The binder covered a surface of a nucleotidyltransferase domain-containing protein that ran from a pair of helices, through an aromatic patch, to a strand and loop at the end of the chain. All structures and binding effects described here were computed, not measured.

Target sequence: MLGAFLDNPVREFGWKELSVKLKLGPPSTKKYIDELKKEGIIEEKKFGARSLYRANRENRKFRLFMTFDMAFKIESSGLLEFLNRSYGYPAILLFGSYSTGEAVEGSDIDIAVVSESKKDVNIEDFEKKIGKEIQLFRFNKEEFGRLRKKNPSLYDGLRNGIVLSGRLDVS

Starting minibinder, 68 residues: MEQQRKLLKQMLELAELLAEAFQMERELREKEEEATEEEREELREEYQKKREFVDKAFKRMDELKKEE

Folding the sequences together gives this model.
């Protein structure tokens, strides 16, 4: 339902296509679409007698849903548990386009781990579960601290990201 | 039908609360950067309470999505 627009934020859907995808009768499909339109989460575009619906990517509620839907997928995949065991319960952050709710179909998931461990891990099983590629960034405390000068944009992105697990200590 | 609309509104409400909680966590982290040692202890307690709320909210979101 809302997930169709979150998974396909630039795609246009027909009314009938949504009815089949949602497994709803025509009156129920219309009510759901009308509610999403009322909240500003989707937009309607008319082509003659037909309507096409798409995500309103500028809508704050849509962006919040994208961010938290992805955070939930990450948590329920078991990735956070795996990273915690692998890196000794580090700070784990979601940042980048998913953390701002601006991702598109081809966007990678940006995850950072702040840990003193240099262990290499294989996260392919979690990428398959989630259905998206994950860019895993690893920093120790010294490297993270140096980002403030070396790459302020990345540093700000990480500090303003979503803490999925642990605690981000910047002191 | 009415149940589906109710579920959508609950999910919207929860997303708003999570956004507020994450914003407060960021603000608490910023305050800790400039805080004295005594102030940091108080801020860490406040941070822990917000973190507990976030954890409960994720579990609630999981339950709502499974009903869908």
């Amino acid at each position: 339902m809302l997930g169709a627009f979150l998974d396909n934020p630039v795609r246009e859907f027909g009314w009938k296509e949504l009815s089949v995808k949602l497994k709803l009768g025509p009156p129920s499909t219309k009510k759901y679409i009308d509610e999403l339109k009322k909240e500003g989460i989707i937009e309607e575009k008319k082509f003659g007698a037909r309507s096409l619906y798409r995500a309103n990517r500028e809508n704050r509620k849509f962006r919040l849903f994208m961010t938290f839907d992805m955070a939930f997928k990450i948590e329920s995949s078991g990735l956070l548990e795996f990273l915690n065991r692998s890196y000794g319960y580090p700070a784990i952050l979601l940042f980048g386009s998913y953390s701002t709710g601006e991702a598109v179909e081809g966007s990678d998931i940006d995850i950072a781990v702040v840990s003193e461990s240099k262990k290499d891990v294989n996260i392919e099983d979690f990428e398959k579960k989630i259905g998206k590629e994950i860019q895993l960034f690893r920093f120790n405390k010294e490297e993270f601290g140096r980002l403030r000068k070396k790459n302020p944009s990345l540093y700000d992105g990480l500090r303003n990201g979503i803490v999925l697990s642990g605690r981000l200590d910047v002191s | 039908m009415e149940q589906q609309r109710k579920l959508l509104k609950q999910m919207l409400e929860l997303a708003e609360l999570l956004a507020e909680a994450f914003q407060m966590e960021r603000e608490l982290r910023e305050k800790e950067e400039e805080a004295t040692e005594e102030e940091r202890e108080e801020l860490r307690e406040e941070y822990q309470k917000k973190r507990e709320f976030v954890d409960k909210a994720f579990k609630r979101m999981d339950e709502l999505k499974k009903e869908e």

The binder's first helix crossed target F65 and F68 and reached target R159 and R167, while its second helix lay against target A71 and F72. Each step altered the best design so far, the incumbent, and was compared with it.

## Step 1: E16 and R51

E16→Y with R51→V came out behind in the prediction. E16 had formed a salt bridge with target R60, and R51 had hydrogen-bonded to the backbone of target V163 and L164. The variant could not be placed reliably, and neither change could be blamed separately.

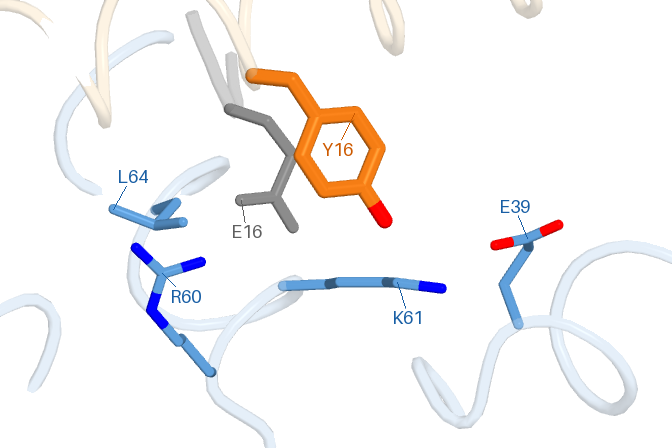
E16→Y near target R60, K61 and L64, with the old side chain gray, the new one orange and target residues blue. These views use one predicted model apiece and draw its polar contacts as dashes; the description keeps to bonds found in a majority of the models.

## Step 2: L18

L18→F was predicted to be beneficial and became the incumbent. Leucine had touched target F68, whereas phenylalanine also reached target A71 and I162, probably filling this hydrophobic patch more completely. Binder L14 and A15 now met target F68 too, although binder F22 left it.

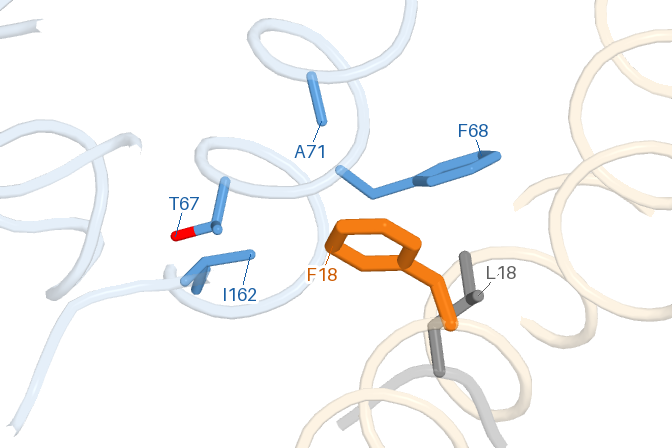
L18→F with target F68, A71 and I162.

## Step 3: F22 and V54

Together, F22→Q and V54→I came out far ahead in the prediction, and both were kept. F22 had rested against target G161 and I162. Glutamine retained I162 and hydrogen-bonded to the backbone of target V163, plausibly satisfying an exposed strand edge. Position 54 made no lasting contact before or after, but its contribution was not isolated.

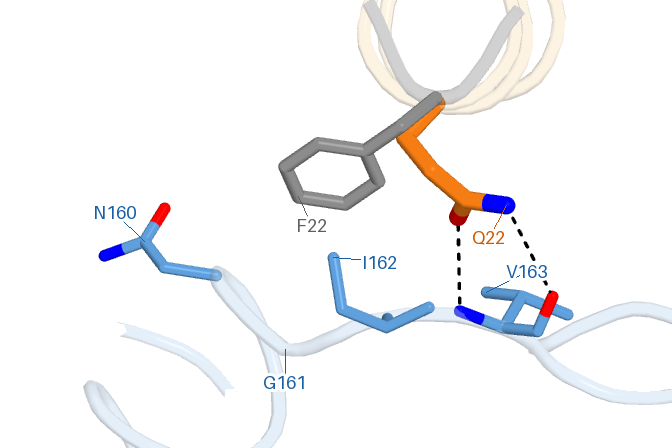
F22→Q with target G161, I162 and V163.

## Step 4: Q4

Q4→L was predicted to be deleterious. Both side chains lay against target Y32. In the variant, binder R5 approached the likewise positive target K38, a possible source of repulsion.

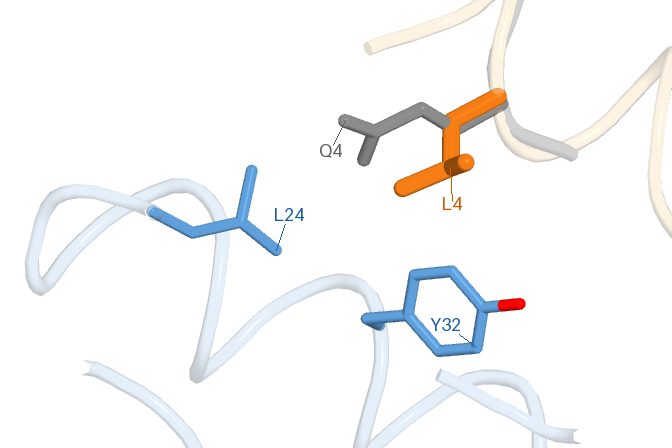
Q4→L with target L24 and Y32.

## Step 5: E32

The prediction put E32→P far behind. The salt bridge to target R167 disappeared, as did that between binder K65 and target D69. Proline lacks a backbone amide hydrogen, so distortion of the first helix may have added to the cost.

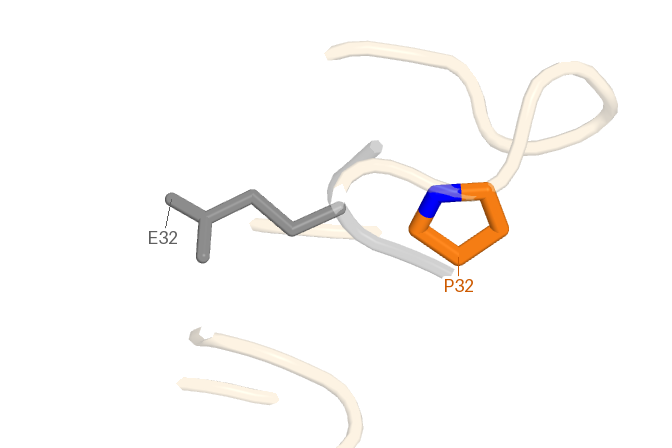
E32→P, with the old binder laid onto the new pose and no target residue close enough to draw.

## Step 6: E25

E25→I came out ahead in the prediction and joined the incumbent. Isoleucine only grazed target V163, which glutamate had contacted, so direct packing hardly explained the gain. The benefit may have come through binder R26, which acquired hydrogen bonds to the backbone of target N160 and G161.

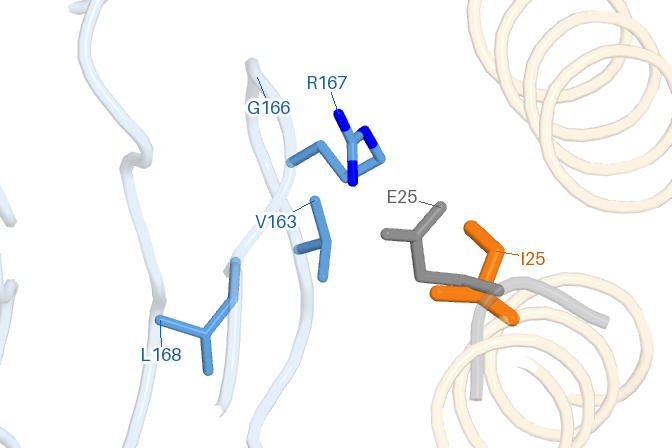
E25→I with target V163, R167 and L168.

## Step 7: L12

L12→S was predicted to be strongly deleterious. Leucine had spanned target E39, I41 and F65, but serine reached only F65, which binder A15 and M61 no longer touched. The small polar side chain probably left a hydrophobic site underfilled.

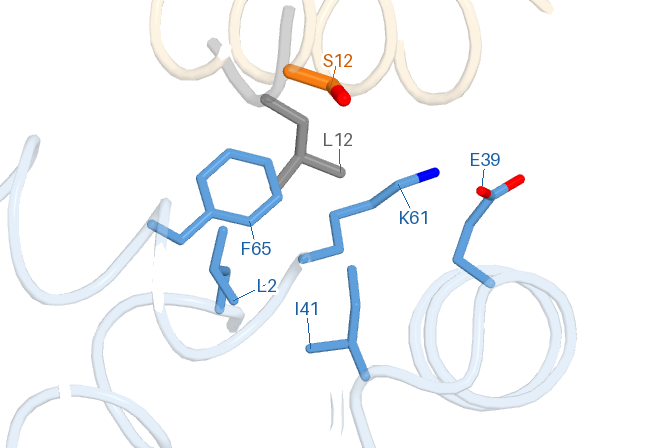
L12→S with target E39, I41 and F65.

## Step 8: R5 and E27

Combining R5→I with E27→K was neutral in the prediction, so the incumbent stood. Position 5 traded a salt bridge with target E35 for packing against target K31 and E35, suggesting that the bridge was replaceable. Position 27 did not engage the target with either charge.

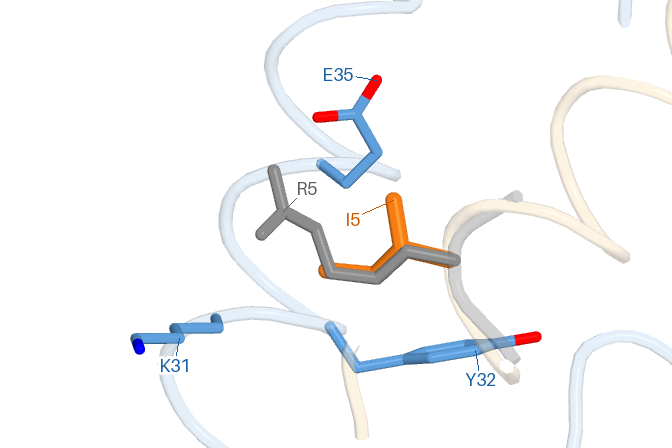
R5→I with target K31, Y32 and E35.

## Step 9: Q4 and F18

Q4→M with F18→M fell far behind in the prediction. M4 touched target Y32, which Q4 did not hold in this incumbent. M18 kept target F68 but lost A71 and I162. A flexible chain probably filled the patch less well than a ring, although M4 may have shared the blame.

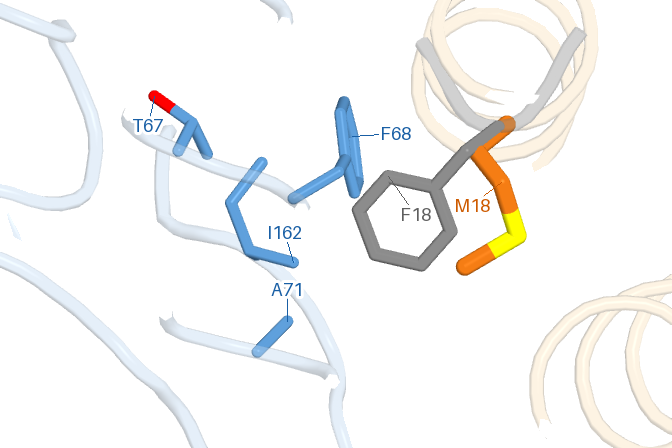
F18→M with target F68, A71 and I162.

## Step 10: M1 and Y47

The pair M1→Y and Y47→V was predicted to be strongly deleterious. Y1 kept target Y32 and added K31. V47 lost the tyrosine's hydrogen bond to the backbone of target G166 and its packing against R167, and binder E32 lost its bridge to that arginine. A loosened hold on this loop was a plausible cause, though neither change was tried alone.

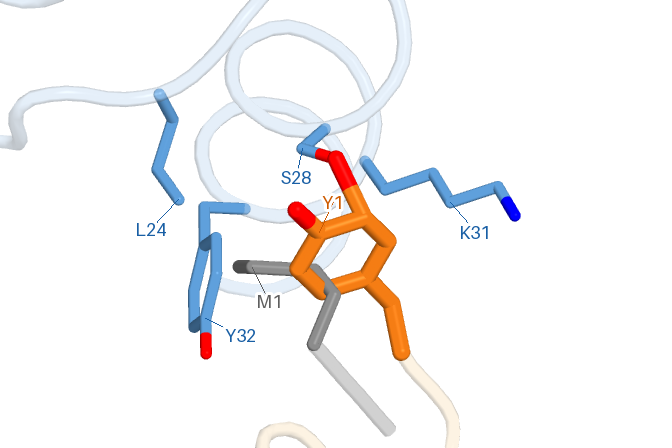
M1→Y with target S28, K31 and Y32.

## Step 11: E20

E20→D left the prediction essentially unchanged and was not kept. Neither acid held a contact with the target, so the shorter side chain had little to disturb.

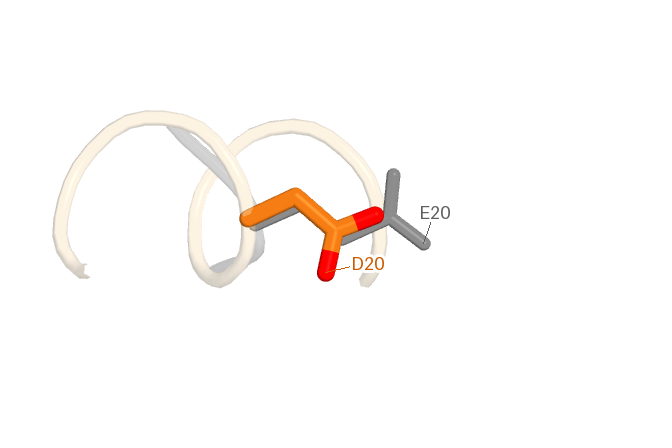
E20→D, with no target residue close enough to draw.

## Step 12: F18 and E33

With F18→V and E33→M, the design came out far behind in the prediction. The shorter V18 touched target F68 but not A71 or I162. M33 gave up the salt bridge with target R159 and the contact with V170, while binder R26 lost its hydrogen bonds to the target backbone. Either change could have been responsible.

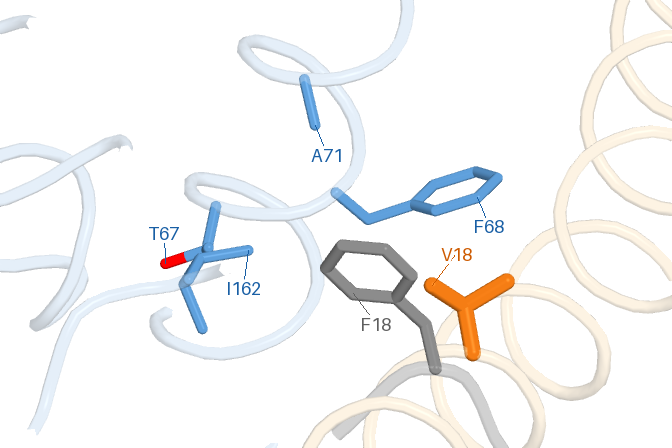
F18→V with target F68, A71 and I162.

## Step 13: K6

K6→R was predicted to be neutral and was set aside. Neither basic side chain engaged the target. Binder R5 lost its bridge to target E35 without evident cost.

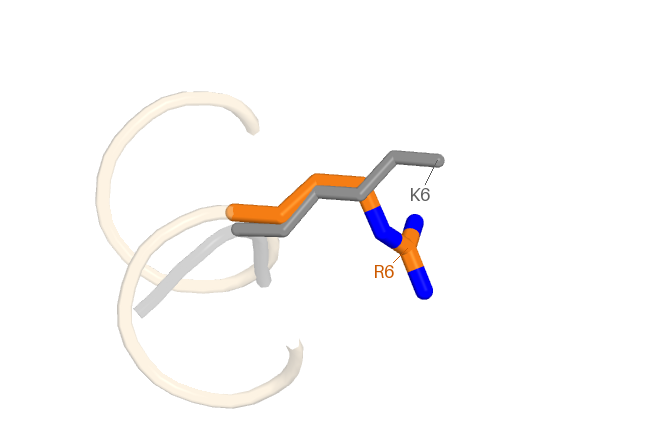
K6→R, with no target residue close enough to draw.

## Step 14: R26

R26→H drew level with the incumbent in the prediction and did not replace it. Histidine lost the hydrogen bond to target N160 but still lay against that residue and bonded to the backbone of target G161, which apparently sufficed.

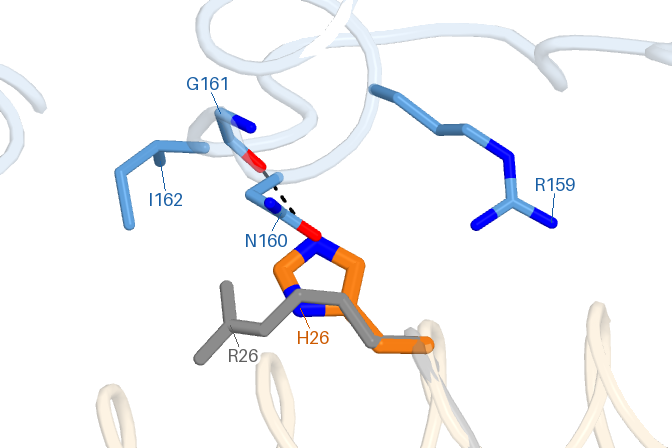
R26→H with target N160 and G161.

## Step 15: R5 and R29

R5→L and R29→Q together made no appreciable predicted difference, and neither was kept. L5 exchanged the bridge with target E35 for packing against K31, Y32 and E35. Q29 lost the hydrogen bond to the backbone of target R159 and only brushed L168 and V170. A new bond from binder R51 to the backbone of target V163 may have compensated.

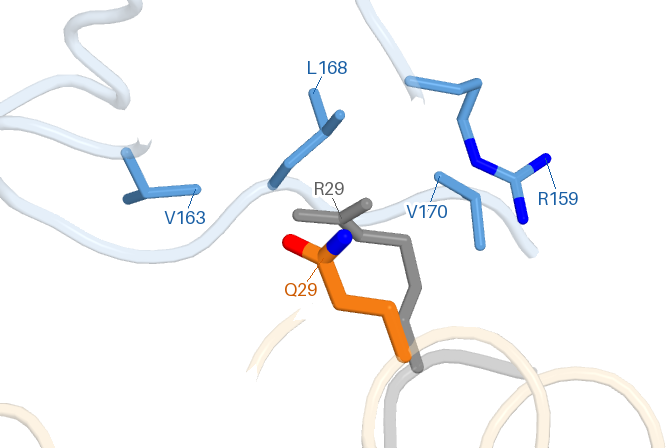
R29→Q with target R159, L168 and V170.

## Step 16: L12

L12→Y came out behind in the prediction. Tyrosine kept target F65 but met K61 instead of E39 and I41. Since serine had also lost those contacts, the site seemed to favor leucine's shape over bulk alone.

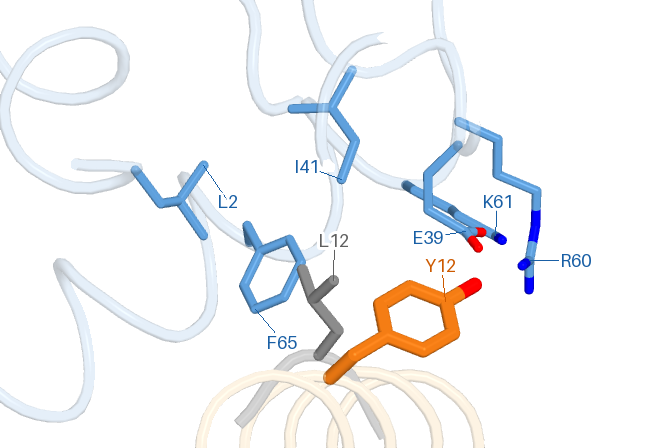
L12→Y with target E39, I41, K61 and F65.

## Step 17: A15

A15→D was predicted to be strongly deleterious. Alanine had sat against target F65 and F68, and the variant yielded no dependable binding arrangement. Burying a larger, charged group against those rings would probably cost both space and hydration.

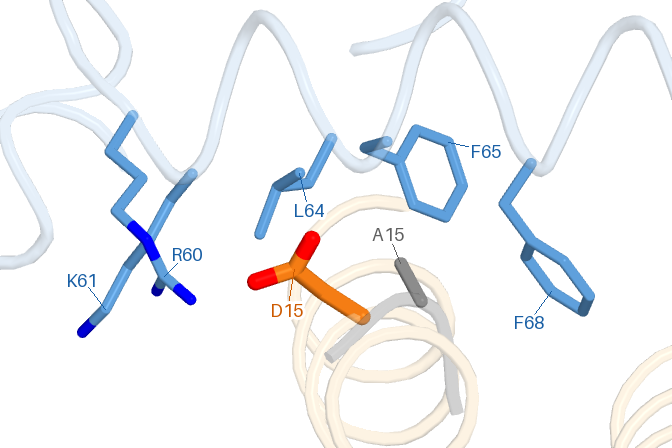
A15→D near target L64, F65 and F68, with the variant laid onto the earlier design's pose.

## Step 18: M1 and Y47

M1→L with Y47→Q proved neutral in the prediction, leaving the incumbent in place. L1 moved from target Y32 to S28 and K31. Q47 lost the bond to target G166 and scarcely reached R167, but binder R51 now lay against both, perhaps standing in. Tyrosine was thus not indispensable, which tempered the reading of step 10.

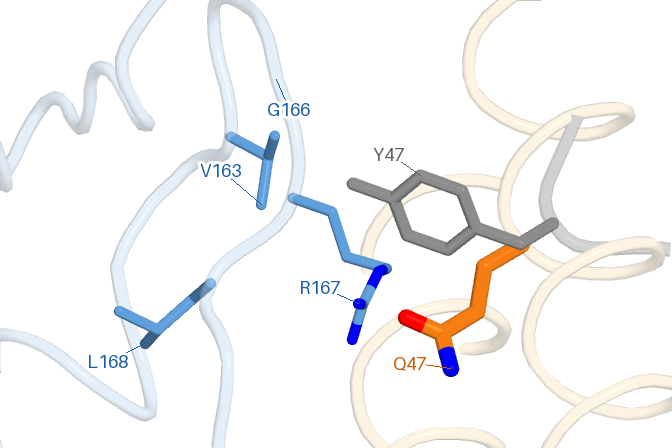
Y47→Q with target G166 and R167.

## Step 19: R44

R44→E was predicted to be neutral and was not adopted. Arginine had lain against the like-charged target R167, whereas glutamate formed a salt bridge with it. The contacts did not explain why better charge pairing brought no gain.

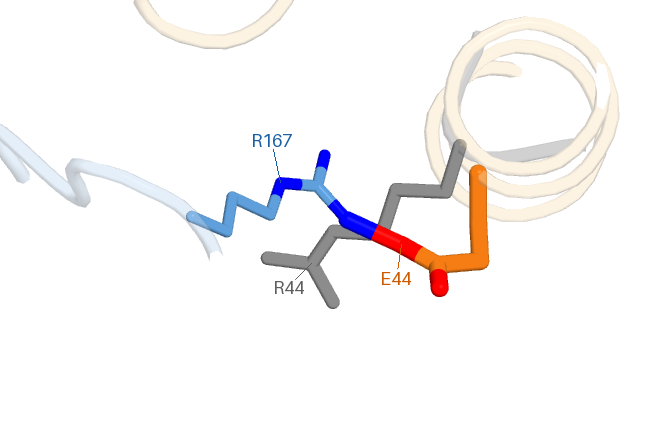
R44→E with target R167.

## What the target wanted

The best design was the incumbent from step 6, carrying L18→F, F22→Q, E25→I and V54→I. It came out far ahead of the start in the prediction, with a confidently modelled interface.

Final sequence: MEQQRKLLKQMLELAELFAEAQQMIRELREKEEEATEEEREELREEYQKKREFIDKAFKRMDELKKEE

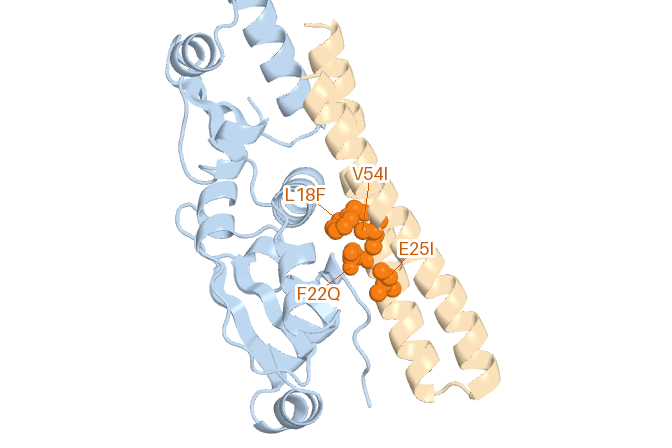
The final complex, with the target pale blue, the binder pale orange and side chains that differ from the start as orange spheres.

The predictions favored a closely fitted hydrophobic center: leucine at binder position 12 against target I41 and F65, a small nonpolar residue at 15 against target F65 and F68, and phenylalanine at 18 across target F68, A71 and I162. Binder F58 and M61 also covered the aromatic patch but were never varied.

Along the target's terminal strand and loops, the favored design offered hydrogen bonds to the backbone from Q22 and from arginine at 26, where histidine also served, with isoleucine at 25. Binder E16, E32 and E33 paired with target R60, R167 and R159, although the value of each bridge was not isolated. Positions 5, 6, 20, 27, 29 and 44 tolerated the changes tried.

The predictions argued against charge at 15, serine or tyrosine at 12, proline at 32 and leucine at 4. Less certainly, because those changes came in pairs, they also disfavored giving up the ring at 18 or placing valine at 47.